# Shaping a nanobody against PasA

A glutamate on a helix of PasA, a protein from Haliea, marks this binding site: it forms a salt bridge with the starting nanobody, amid alanines and leucines that offer nonpolar contact. All structures and binding effects here are computed, and none has been measured.

Target sequence: MSSLRGQANHALYLGRILLQSWEQAQGAESLPAHLLAQAFGPAVRQHLLRAYGWFLLDLQKPAQLPAEPPACVAALPPTAPGKAQPAELTEFAQLEADGWLAPLLQEPGTETPRRSEGSLAATASGLPDRTELQSIADRLDAAFSRMGDLLDEC

Starting nanobody: QVQLVESGGGLVQAGGSLRLSCAASGYSISTYTMGWYRQAPGKERELVAGITAGTPITYYADSVKGRFTISRDNAKNTVYLQMNSLKPEDTAVYYCAARSESRSFKRYWGQGTQVTVSS

The two are predicted to dock like this:
């Protein structure tokens, strides 16, 4: 059976494979950019969400593992009675709401309250682009590496 | 039909307190991450506070930490924001938000309530 950290790293690796293929396809310029985004974007997002979910389970170490990784901190199984939540979960919950994880957790077409400012709101109409997803993958990798070192030493 | 309705906004002097309420209808908030956001004129919307479902985890913007407290009452289907030691920079329209825990991450927004803090 794969470890929780192994599951997280595997899912991240699958996302990185797709990001690399997407970049190569863009460089080939044989297909329109919007088709590449439709083909790759949702799959990359799903792999990164699964990587993140397995990582959250690894932080929590629940007594029983769910069949599928949670989509976010709020979806984690209940903590054992008498156990405190790791402080890292608060950090990640905030990153989901207003940080670098937020683009993974936004549905296409989800709008913020309307602003009277110019035409810049269009970026909220779709999934993250390749550059944004690449940045998220890199940040997950850094988070997994930092937390993996701490968990191994405990 | 899912609706979030904010209330409790108004005019208050610096140093004062307000309590915002966000009543939900059309669904139960017990499985939703709830949040308060604010937007001052000419500024981007920013997170103020959030609270997860289940065993709750609360989080706050640095600018309000220690002064504001988010809470939820699932039986009343309502989320609260207690705002103490208010400053003029807290002046904004405050919006309640609910985010689904599913992978769709469907998000619902209220219409907003104005908070004005005078010096």
């Amino acid at each position: 059976m794969s470890s929780l950290r192994g599951q997280a790293n595997h899912a991240l690796y699958l996302g990185r494979i797709l990001l690399q293929s997407w970049e190569q396809a863009q460089g080939a310029e044989s297909l329109p950019a919007h088709l590449l985004a439709q083909a790759f974007g949702p799959a990359v997002r799903q792999h990164l969400l699964r990587a993140y979910g397995w990582f959250l389970l690894d932080l929590q170490k629940p007594a029983q593992l769910p069949a599928e990784p949670p989509a976010c901190v709020a979806a984690l199984p209940p903590t054992a009675p008498g156990k405190a939540q790791p402080a890292e979960l608060t950090e990640f919950a905030q990153l989901e709401a207003d940080g670098w994880l937020a683009p993974l957790l936004q549905e296409p077409g989800t709008e913020t309250p309307r602003r009277s400012e110019g035409s810049l709101a269009a970026t909220a109409s779709g999934l993250p682009d390749r550059t944004e997803l690449q940045s998220i993958a890199d940040r997950l990798d850094a988070a997994f590496s930092r937390m993996g070192d701490l968990l191994d030493e405990c | 039909q899912v609706q979030l309705v904010e209330s409790g906004g108004g005019l208050v002097q610096a140093g004062g307190s307000l309590r915002l309420s966000c009543a939900a209808s059309g669904y139960s908030i017990s499985t939703y991450t709830m949040g308060w956001y604010r937007q001052a004129p000419g500024k981007e919307r920013e997170l103020v506070a959030g609270i997860t479902a289940g065993t709750p985890i609360t989080y706050y913007a640095d600018s309000v930490k220690g002064r504001f407290t988010i809470s939820r009452d699932n039986a009343k289907n309502t989320v609260y924001l207690q705002m103490n030691s208010l400053k003029p920079e807290d002046t904004a329209v405050y919006y309640c938000a609910a985010r689904s825990e599913s992978r769709s991450f469907k998000r619902y927004w209220g219409q907003g309530t104005q908070v004005t803090v005078s010096s």

Numbering runs sequentially along each chain, without an antibody scheme. The salt bridge joins target Glu96 to binder Arg99, in the CDR3 loop. Each design modifies the best design so far, initially the starting nanobody, and its substitutions are discarded unless noted.

## Thr31Gly, Arg103Gly and Phe105Tyr

Thr31 in CDR1 has no lasting contact. In CDR3, Arg103 hydrogen-bonds to the backbone of target Pro69 and touches Ala71, while Phe105 rests against target Leu49, Ala71, Cys72 and Leu105. Is this design better, worse or the same?

Worse, by prediction. No reliable binding arrangement emerges, so the cause cannot be traced to any one substitution.

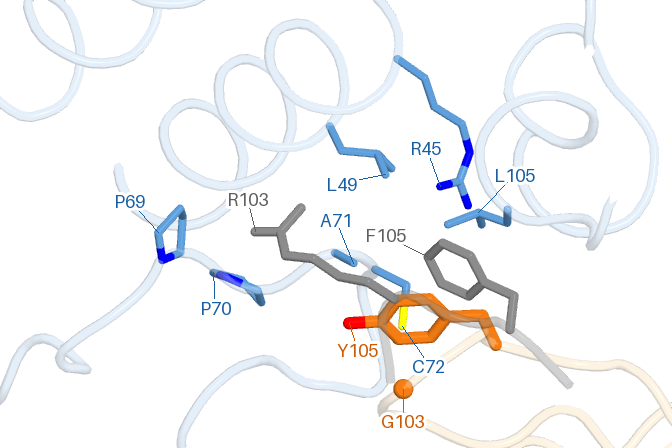
Phe105Tyr and Arg103Gly (old side chains gray, new orange) are shown with target Pro69, Ala71 and Leu105 (blue). Throughout, dashed lines are the polar contacts of just the one model drawn; the description keeps to bonds found in a majority of the models.

## Ile57Tyr

Ile57 in CDR2 nestles against target Gln85, Leu89 and Thr90. Would you class tyrosine here as affinity-enhancing, affinity-reducing or neutral?

It is predicted to be strongly affinity-reducing, with no convincing fit. The long, polar-tipped ring may not suit a space that holds compact isoleucine.

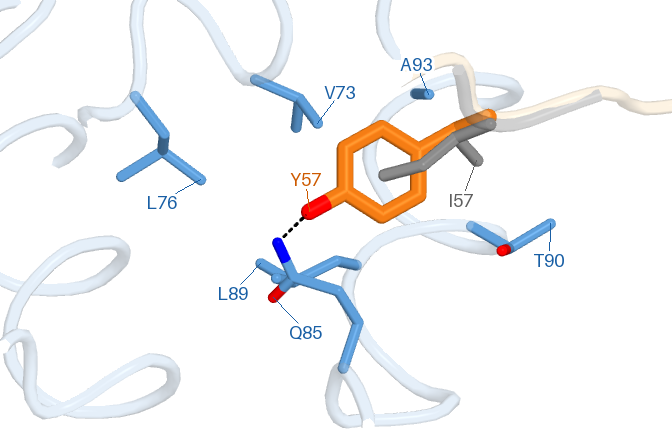
Ile57Tyr is shown with target Gln85, Leu89 and Thr90.

## Thr52Phe, Thr58Asp and Tyr59Arg

In CDR2, Thr52 contacts target Ala74, Thr58 grazes target Thr90, and Tyr59 lies along target Ala93, Gln94 and Ala97. Suppose someone claims this design binds better. Do you agree?

Disagree; modeled binding is far worse and its geometry uncertain. Placing charge on an alanine-rich surface could be costly, though the other substitutions may contribute.

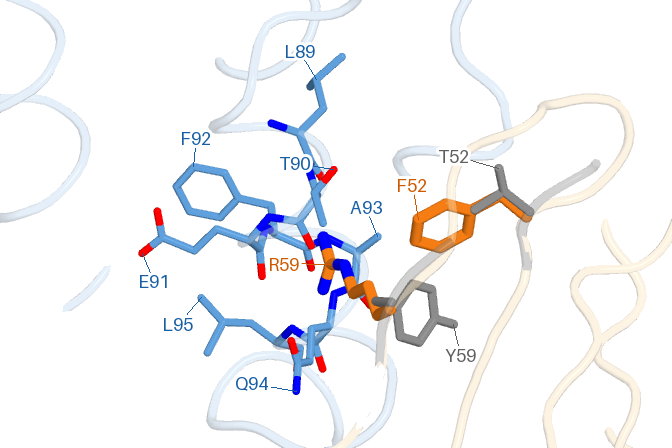
Tyr59Arg and Thr52Phe are overlaid on the earlier pose, with target Thr90, Ala93 and Gln94.

## Thr58Ser, Tyr59Asn and Phe105Asp

Thr58 is peripheral, whereas Tyr59 covers the target helix around Ala93 and Phe105 the target patch around Cys72. Is this version the better binder?

No, it is expected to be much poorer, and it finds no clear placement. Exchanging both rings for small polar groups probably sacrifices nonpolar packing.

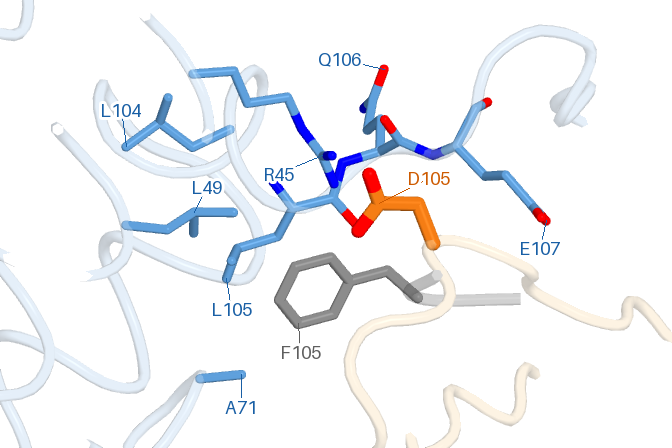
Phe105Asp is overlaid on the earlier pose, with target Leu49, Ala71 and Leu105.

## Ile57Phe

This substitution keeps the side chain facing target Leu89 and Thr90 nonpolar. Could it weaken the interaction?

Yes, severely, according to the prediction, which gives no dependable complex. Since phenylalanine fares like tyrosine, the ring's bulk or shape seems a likelier problem than the hydroxyl.

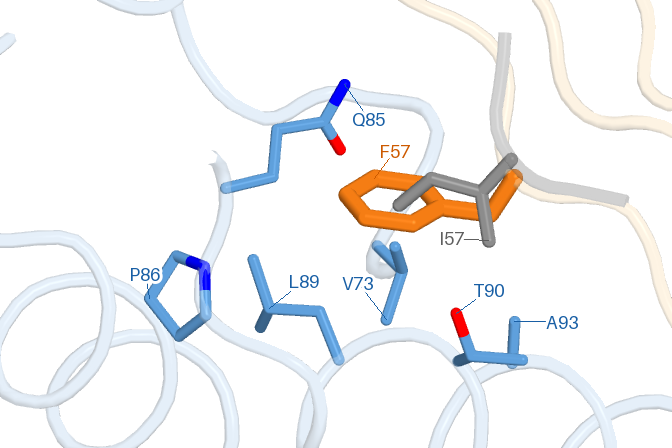
Ile57Phe is shown with target Val73, Leu89 and Thr90.

## Ile57Tyr, Ser104Tyr and Phe105Leu

Ile57 meets target Leu89, Ser104 in CDR3 brushes target Glu107, and Phe105 meets target Leu105. What does replacing all three do to affinity?

It sharply reduces predicted affinity and leaves the binding mode unresolved. Ile57Tyr was damaging alone, so we learn little about its companions.

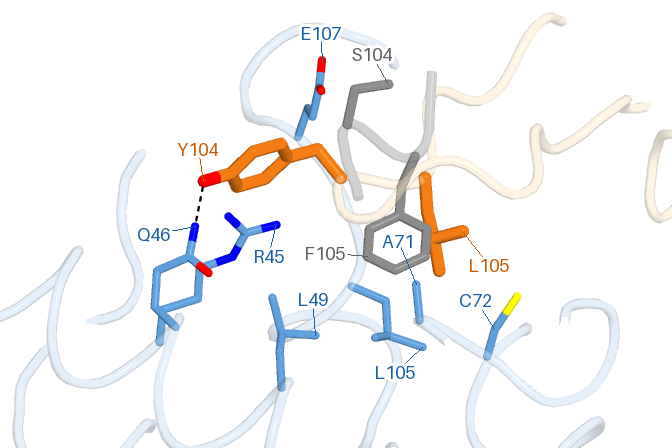
Phe105Leu and Ser104Tyr are shown with target Cys72, Leu105 and Glu107.

## Thr55Gln, Glu101Asp and Ser104Gly

Thr55 in CDR2 scarcely reaches target Thr79 and Gln85. In CDR3, Glu101 lies against target Cys72 and Ala74, and Ser104 skims target Glu107. Is this design better, worse or the same?

Better in the prediction, making it the best design so far. Gln55 contacts target Pro78 and hydrogen-bonds to Thr79 through both its backbone and side chain, while Asp101 and Gly104 keep their predecessors' contacts. Glutamine's reach plausibly helps, but its effect is not isolated.

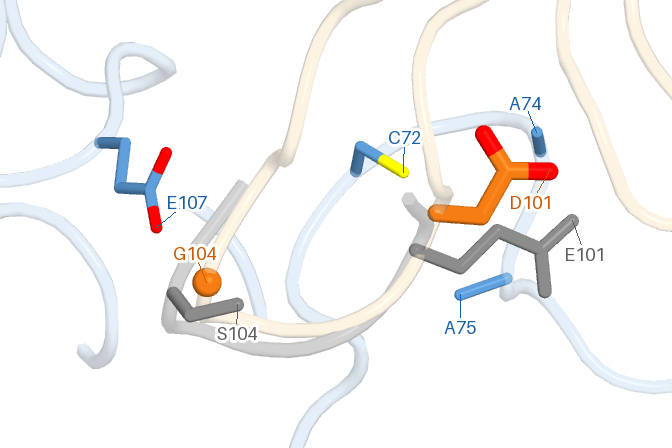
Glu101Asp and Ser104Gly are shown with target Cys72, Ala74 and Glu107.

## Phe105Met

Phe105 now touches target Leu49, Ala71, Cys72, Leu105 and Gln106. Is methionine affinity-enhancing, affinity-reducing or neutral?

Strongly affinity-reducing, as computed, with no settled placement. Methionine is nonpolar too, which suggests this patch prefers phenylalanine's flat, rigid shape.

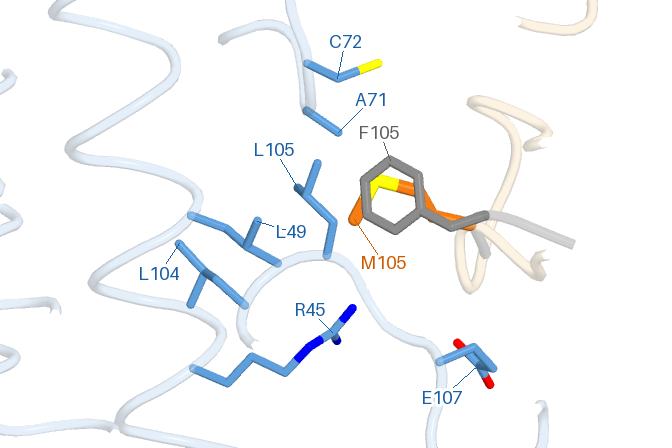
Phe105Met is shown with target Leu49, Cys72 and Leu105.

## Tyr59Leu and Arg103Thr

Tyr59 covers target Ala93, Gln94 and Ala97. Arg103 bonds to the backbone of target Pro69 but sits near the like-charged target Arg50. Would you agree that replacing both improves binding?

Disagree; predicted binding is far worse, without a trustworthy arrangement. Losing the ring or the hydrogen bond may outweigh any relief from repulsion.

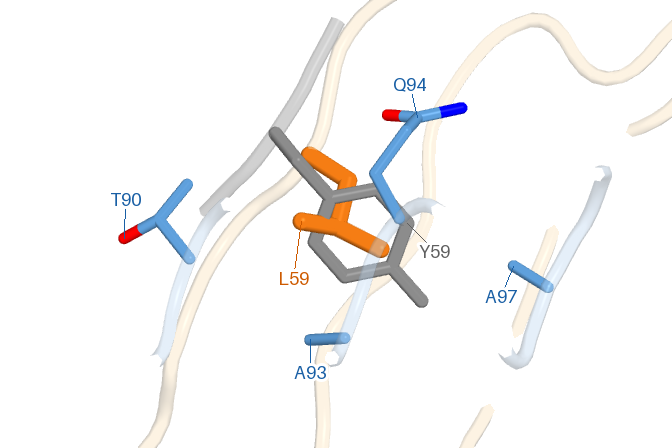
Tyr59Leu is shown with target Ala93, Gln94 and Ala97.

## Tyr59Phe

Here the ring lying on target Ala93, Gln94 and Ala97 loses only its hydroxyl. Is this the better binder?

Yes, it is predicted to be, and it becomes the best design so far. Phe59 keeps those contacts, although binder Trp109 parts from target Pro113. A less polar ring may suit the alanines, but the contacts alone do not explain the gain.

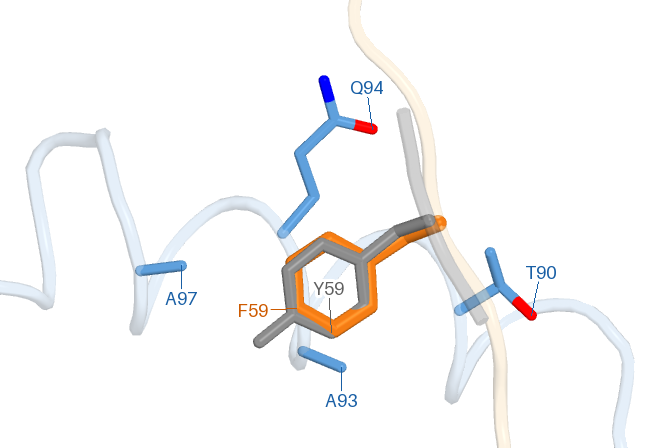
Tyr59Phe is shown with target Ala93, Gln94 and Ala97.

## Gln55Thr, Arg103Tyr and Phe105Tyr

Gln55 hydrogen-bonds to target Thr79 and Gln85, and Arg103 to the backbone of target Pro69. Phe105 sits on target Ala71, Cys72 and Leu105. Could these substitutions weaken the interaction?

Yes, a large loss is expected, and no clear complex forms in the model. Lost hydrogen bonds and a hydroxyl on a nonpolar patch are both possible causes.

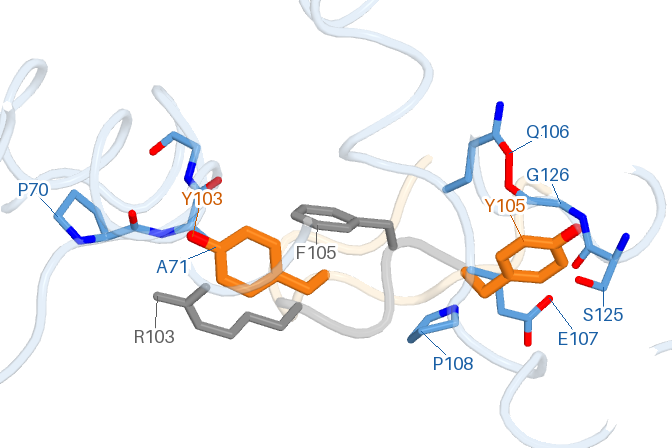
Phe105Tyr and Arg103Tyr are overlaid on the earlier pose, with target Ala71, Cys72 and Glu107.

## Phe59Asn and Gly104Trp

Phe59 lies over target Ala93, Gln94 and Ala97, while Gly104 lightly meets target Gln106, Glu107 and Pro108. What happens to affinity?

Computed affinity drops steeply, and the binder's position is uncertain. Asparagine probably cannot replace the ring's packing, and tryptophan might crowd the loop.

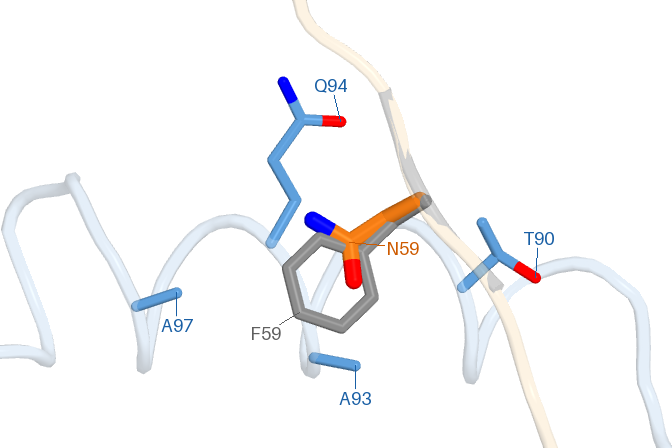
Phe59Asn is overlaid on the earlier pose, with target Ala93, Gln94 and Ala97.

## Asp101Leu and Arg103Trp

Asp101 contacts target Cys72 and Ala74, and Arg103 contacts target Pro69 and Ala71. Are hydrophobic replacements better, worse or the same?

Far worse, by prediction, with no reliable fit to inspect. Removing both charges while adding bulk may disturb the shape of CDR3.

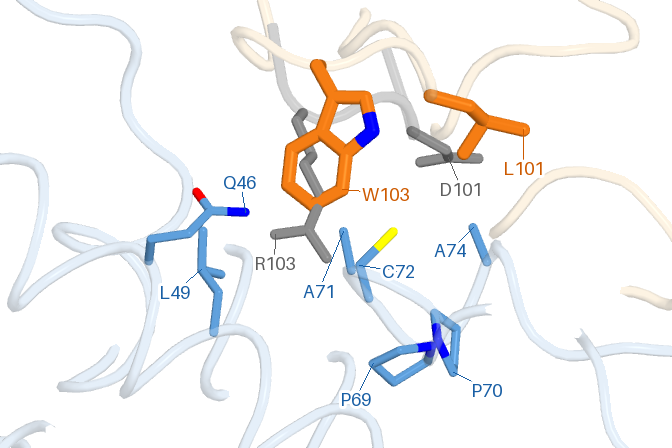
Arg103Trp and Asp101Leu are shown with target Pro69, Ala71, Cys72 and Ala74.

## Asp101Phe

Now only the aspartate beside target Cys72 and Ala74 changes. Is a ring here affinity-enhancing, affinity-reducing or neutral?

Strongly affinity-reducing in the model. Phe101 keeps those contacts and adds target Ala75, but binder Arg99 trades its salt bridge with target Glu96 for a backbone hydrogen bond. The extra packing apparently cannot repay that loss.

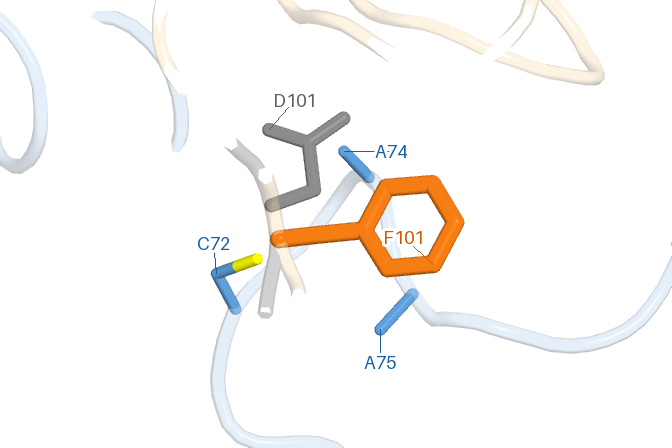
Asp101Phe is shown with target Cys72, Ala74 and Ala75.

## Thr33Asp, Asp101Ser and Phe105Trp

Thr33 in CDR1 just reaches target Ala74, Asp101 meets target Cys72 and Ala74, and Phe105 covers target Ala71, Cys72 and Leu105. The claim is that this design binds better. Agree or disagree?

Disagree; it is predicted to bind worse. Trp105 adds target Glu107, and binder Tyr37 and Arg107 gain contacts. However, Ser101 has no steady partner and Asp33 sits near target Glu96, where repulsion may help cancel the gains.

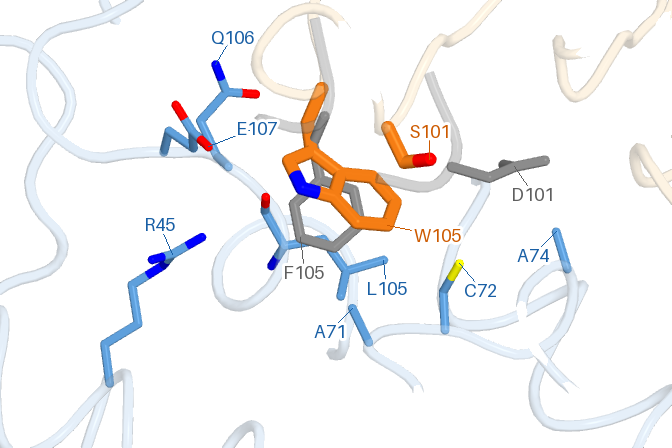
Phe105Trp and Asp101Ser are shown with target Cys72, Ala74, Leu105 and Glu107.

## Ile57Tyr and Arg103Thr

Ile57 rests on target Leu89 and Thr90, and Arg103 reaches target Pro69 and Ala71. Does this pair make a better binder?

No, the prediction is a much poorer one with no definite placement. That fits the earlier trouble with rings at binder position 57, though Arg103Thr may add to it.

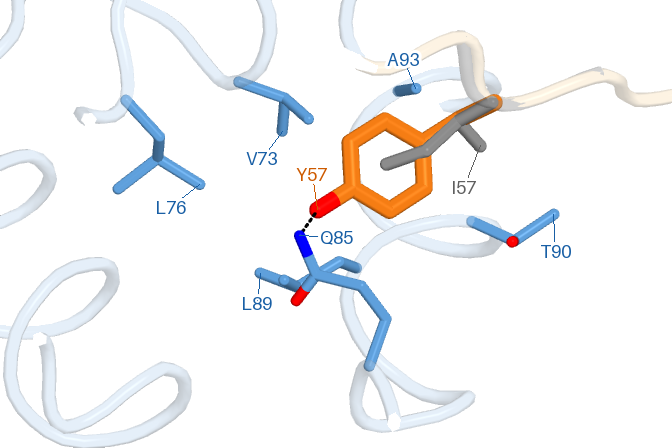
Ile57Tyr is shown with target Val73, Leu89 and Thr90.

## Thr58Arg and Ser100Asp

Thr58 only grazes target Thr90, and Ser100 in CDR3 has no regular target contact. Could adding charges here weaken the interaction?

Unlikely; modeled binding strengthens, giving a new best design so far. Neither residue gains contacts, but binder Arg107 now hydrogen-bonds to the backbone of target Glu96 and Ala97, while Asp101 leaves target Ala74. The benefit may be indirect, through a shift in CDR3.

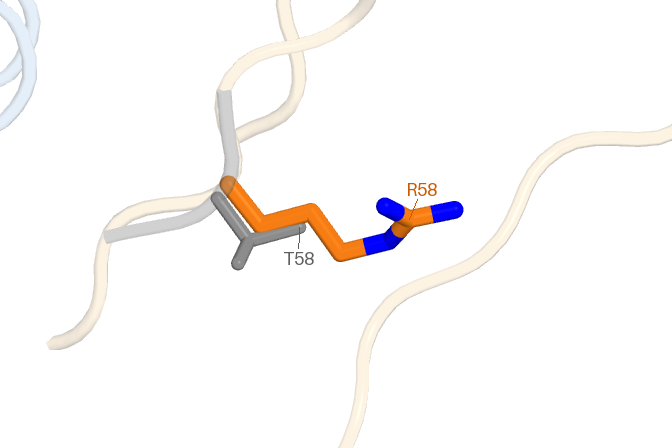
Thr58Arg is shown with no target residue close enough to draw.

## Arg99Lys and Arg107Leu

In CDR3, Arg99 pairs with target Glu96, and Arg107 holds the backbone of target Glu96 and Ala97. What do these substitutions do to affinity?

They greatly reduce predicted affinity. Lys99 preserves the salt bridge, but Leu107 makes no lasting contact. Leucine's side chain cannot donate hydrogen bonds, a plausible cause, although lysine may also cost something.

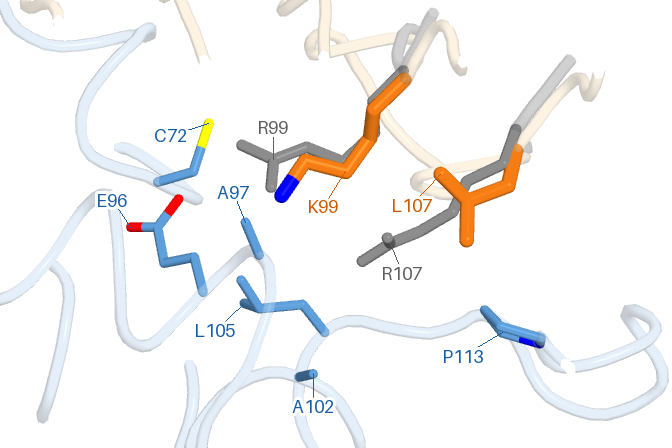
Arg107Leu and Arg99Lys are shown with target Glu96 and Ala97.

## What PasA wants from a binder

The best design overall carries Thr55Gln, Thr58Arg, Tyr59Phe, Ser100Asp, Glu101Asp and Ser104Gly. It is predicted to bind far better than the start, with a confidently modeled interface.

Final sequence: QVQLVESGGGLVQAGGSLRLSCAASGYSISTYTMGWYRQAPGKERELVAGITAGQPIRFYADSVKGRFTISRDNAKNTVYLQMNSLKPEDTAVYYCAARDDSRGFKRYWGQGTQVTVSS

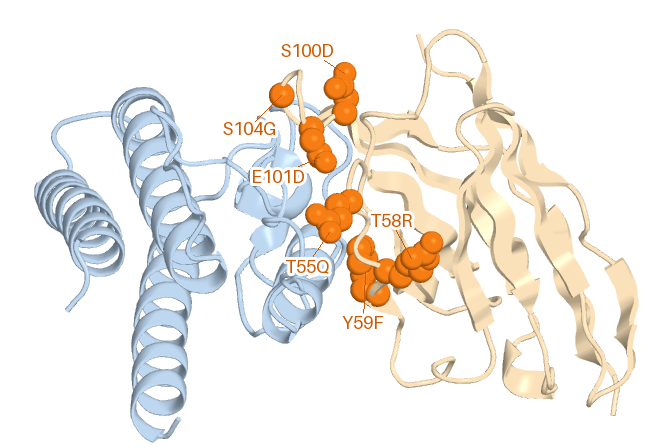
The final complex shows the target in pale blue and the binder in pale orange, with side chains that differ from the start as orange spheres.

The predictions favor closely fitted nonpolar side chains at three binder positions: isoleucine at 57 against target Leu89 and Thr90, phenylalanine at 59 along target Ala93, Gln94 and Ala97, and phenylalanine at 105 on target Ala71, Cys72 and Leu105.

Around these, the favored design uses long polar side chains: Gln55 reaching target Thr79, Arg99 pairing with target Glu96, and Arg107 bonding to the nearby target backbone. It also keeps a small, acidic Asp101 and retains Arg103. Most of these polar preferences rest on combined substitutions and are less certain.

The predictions argue against rings at binder position 57, phenylalanine at 101 and methionine at 105. More tentatively, they disfavor losing the ring at 59, other replacements at 105, and an acid at 33 near target Glu96. Added contact is no guarantee of better predicted binding, especially when it comes at the expense of the salt bridge.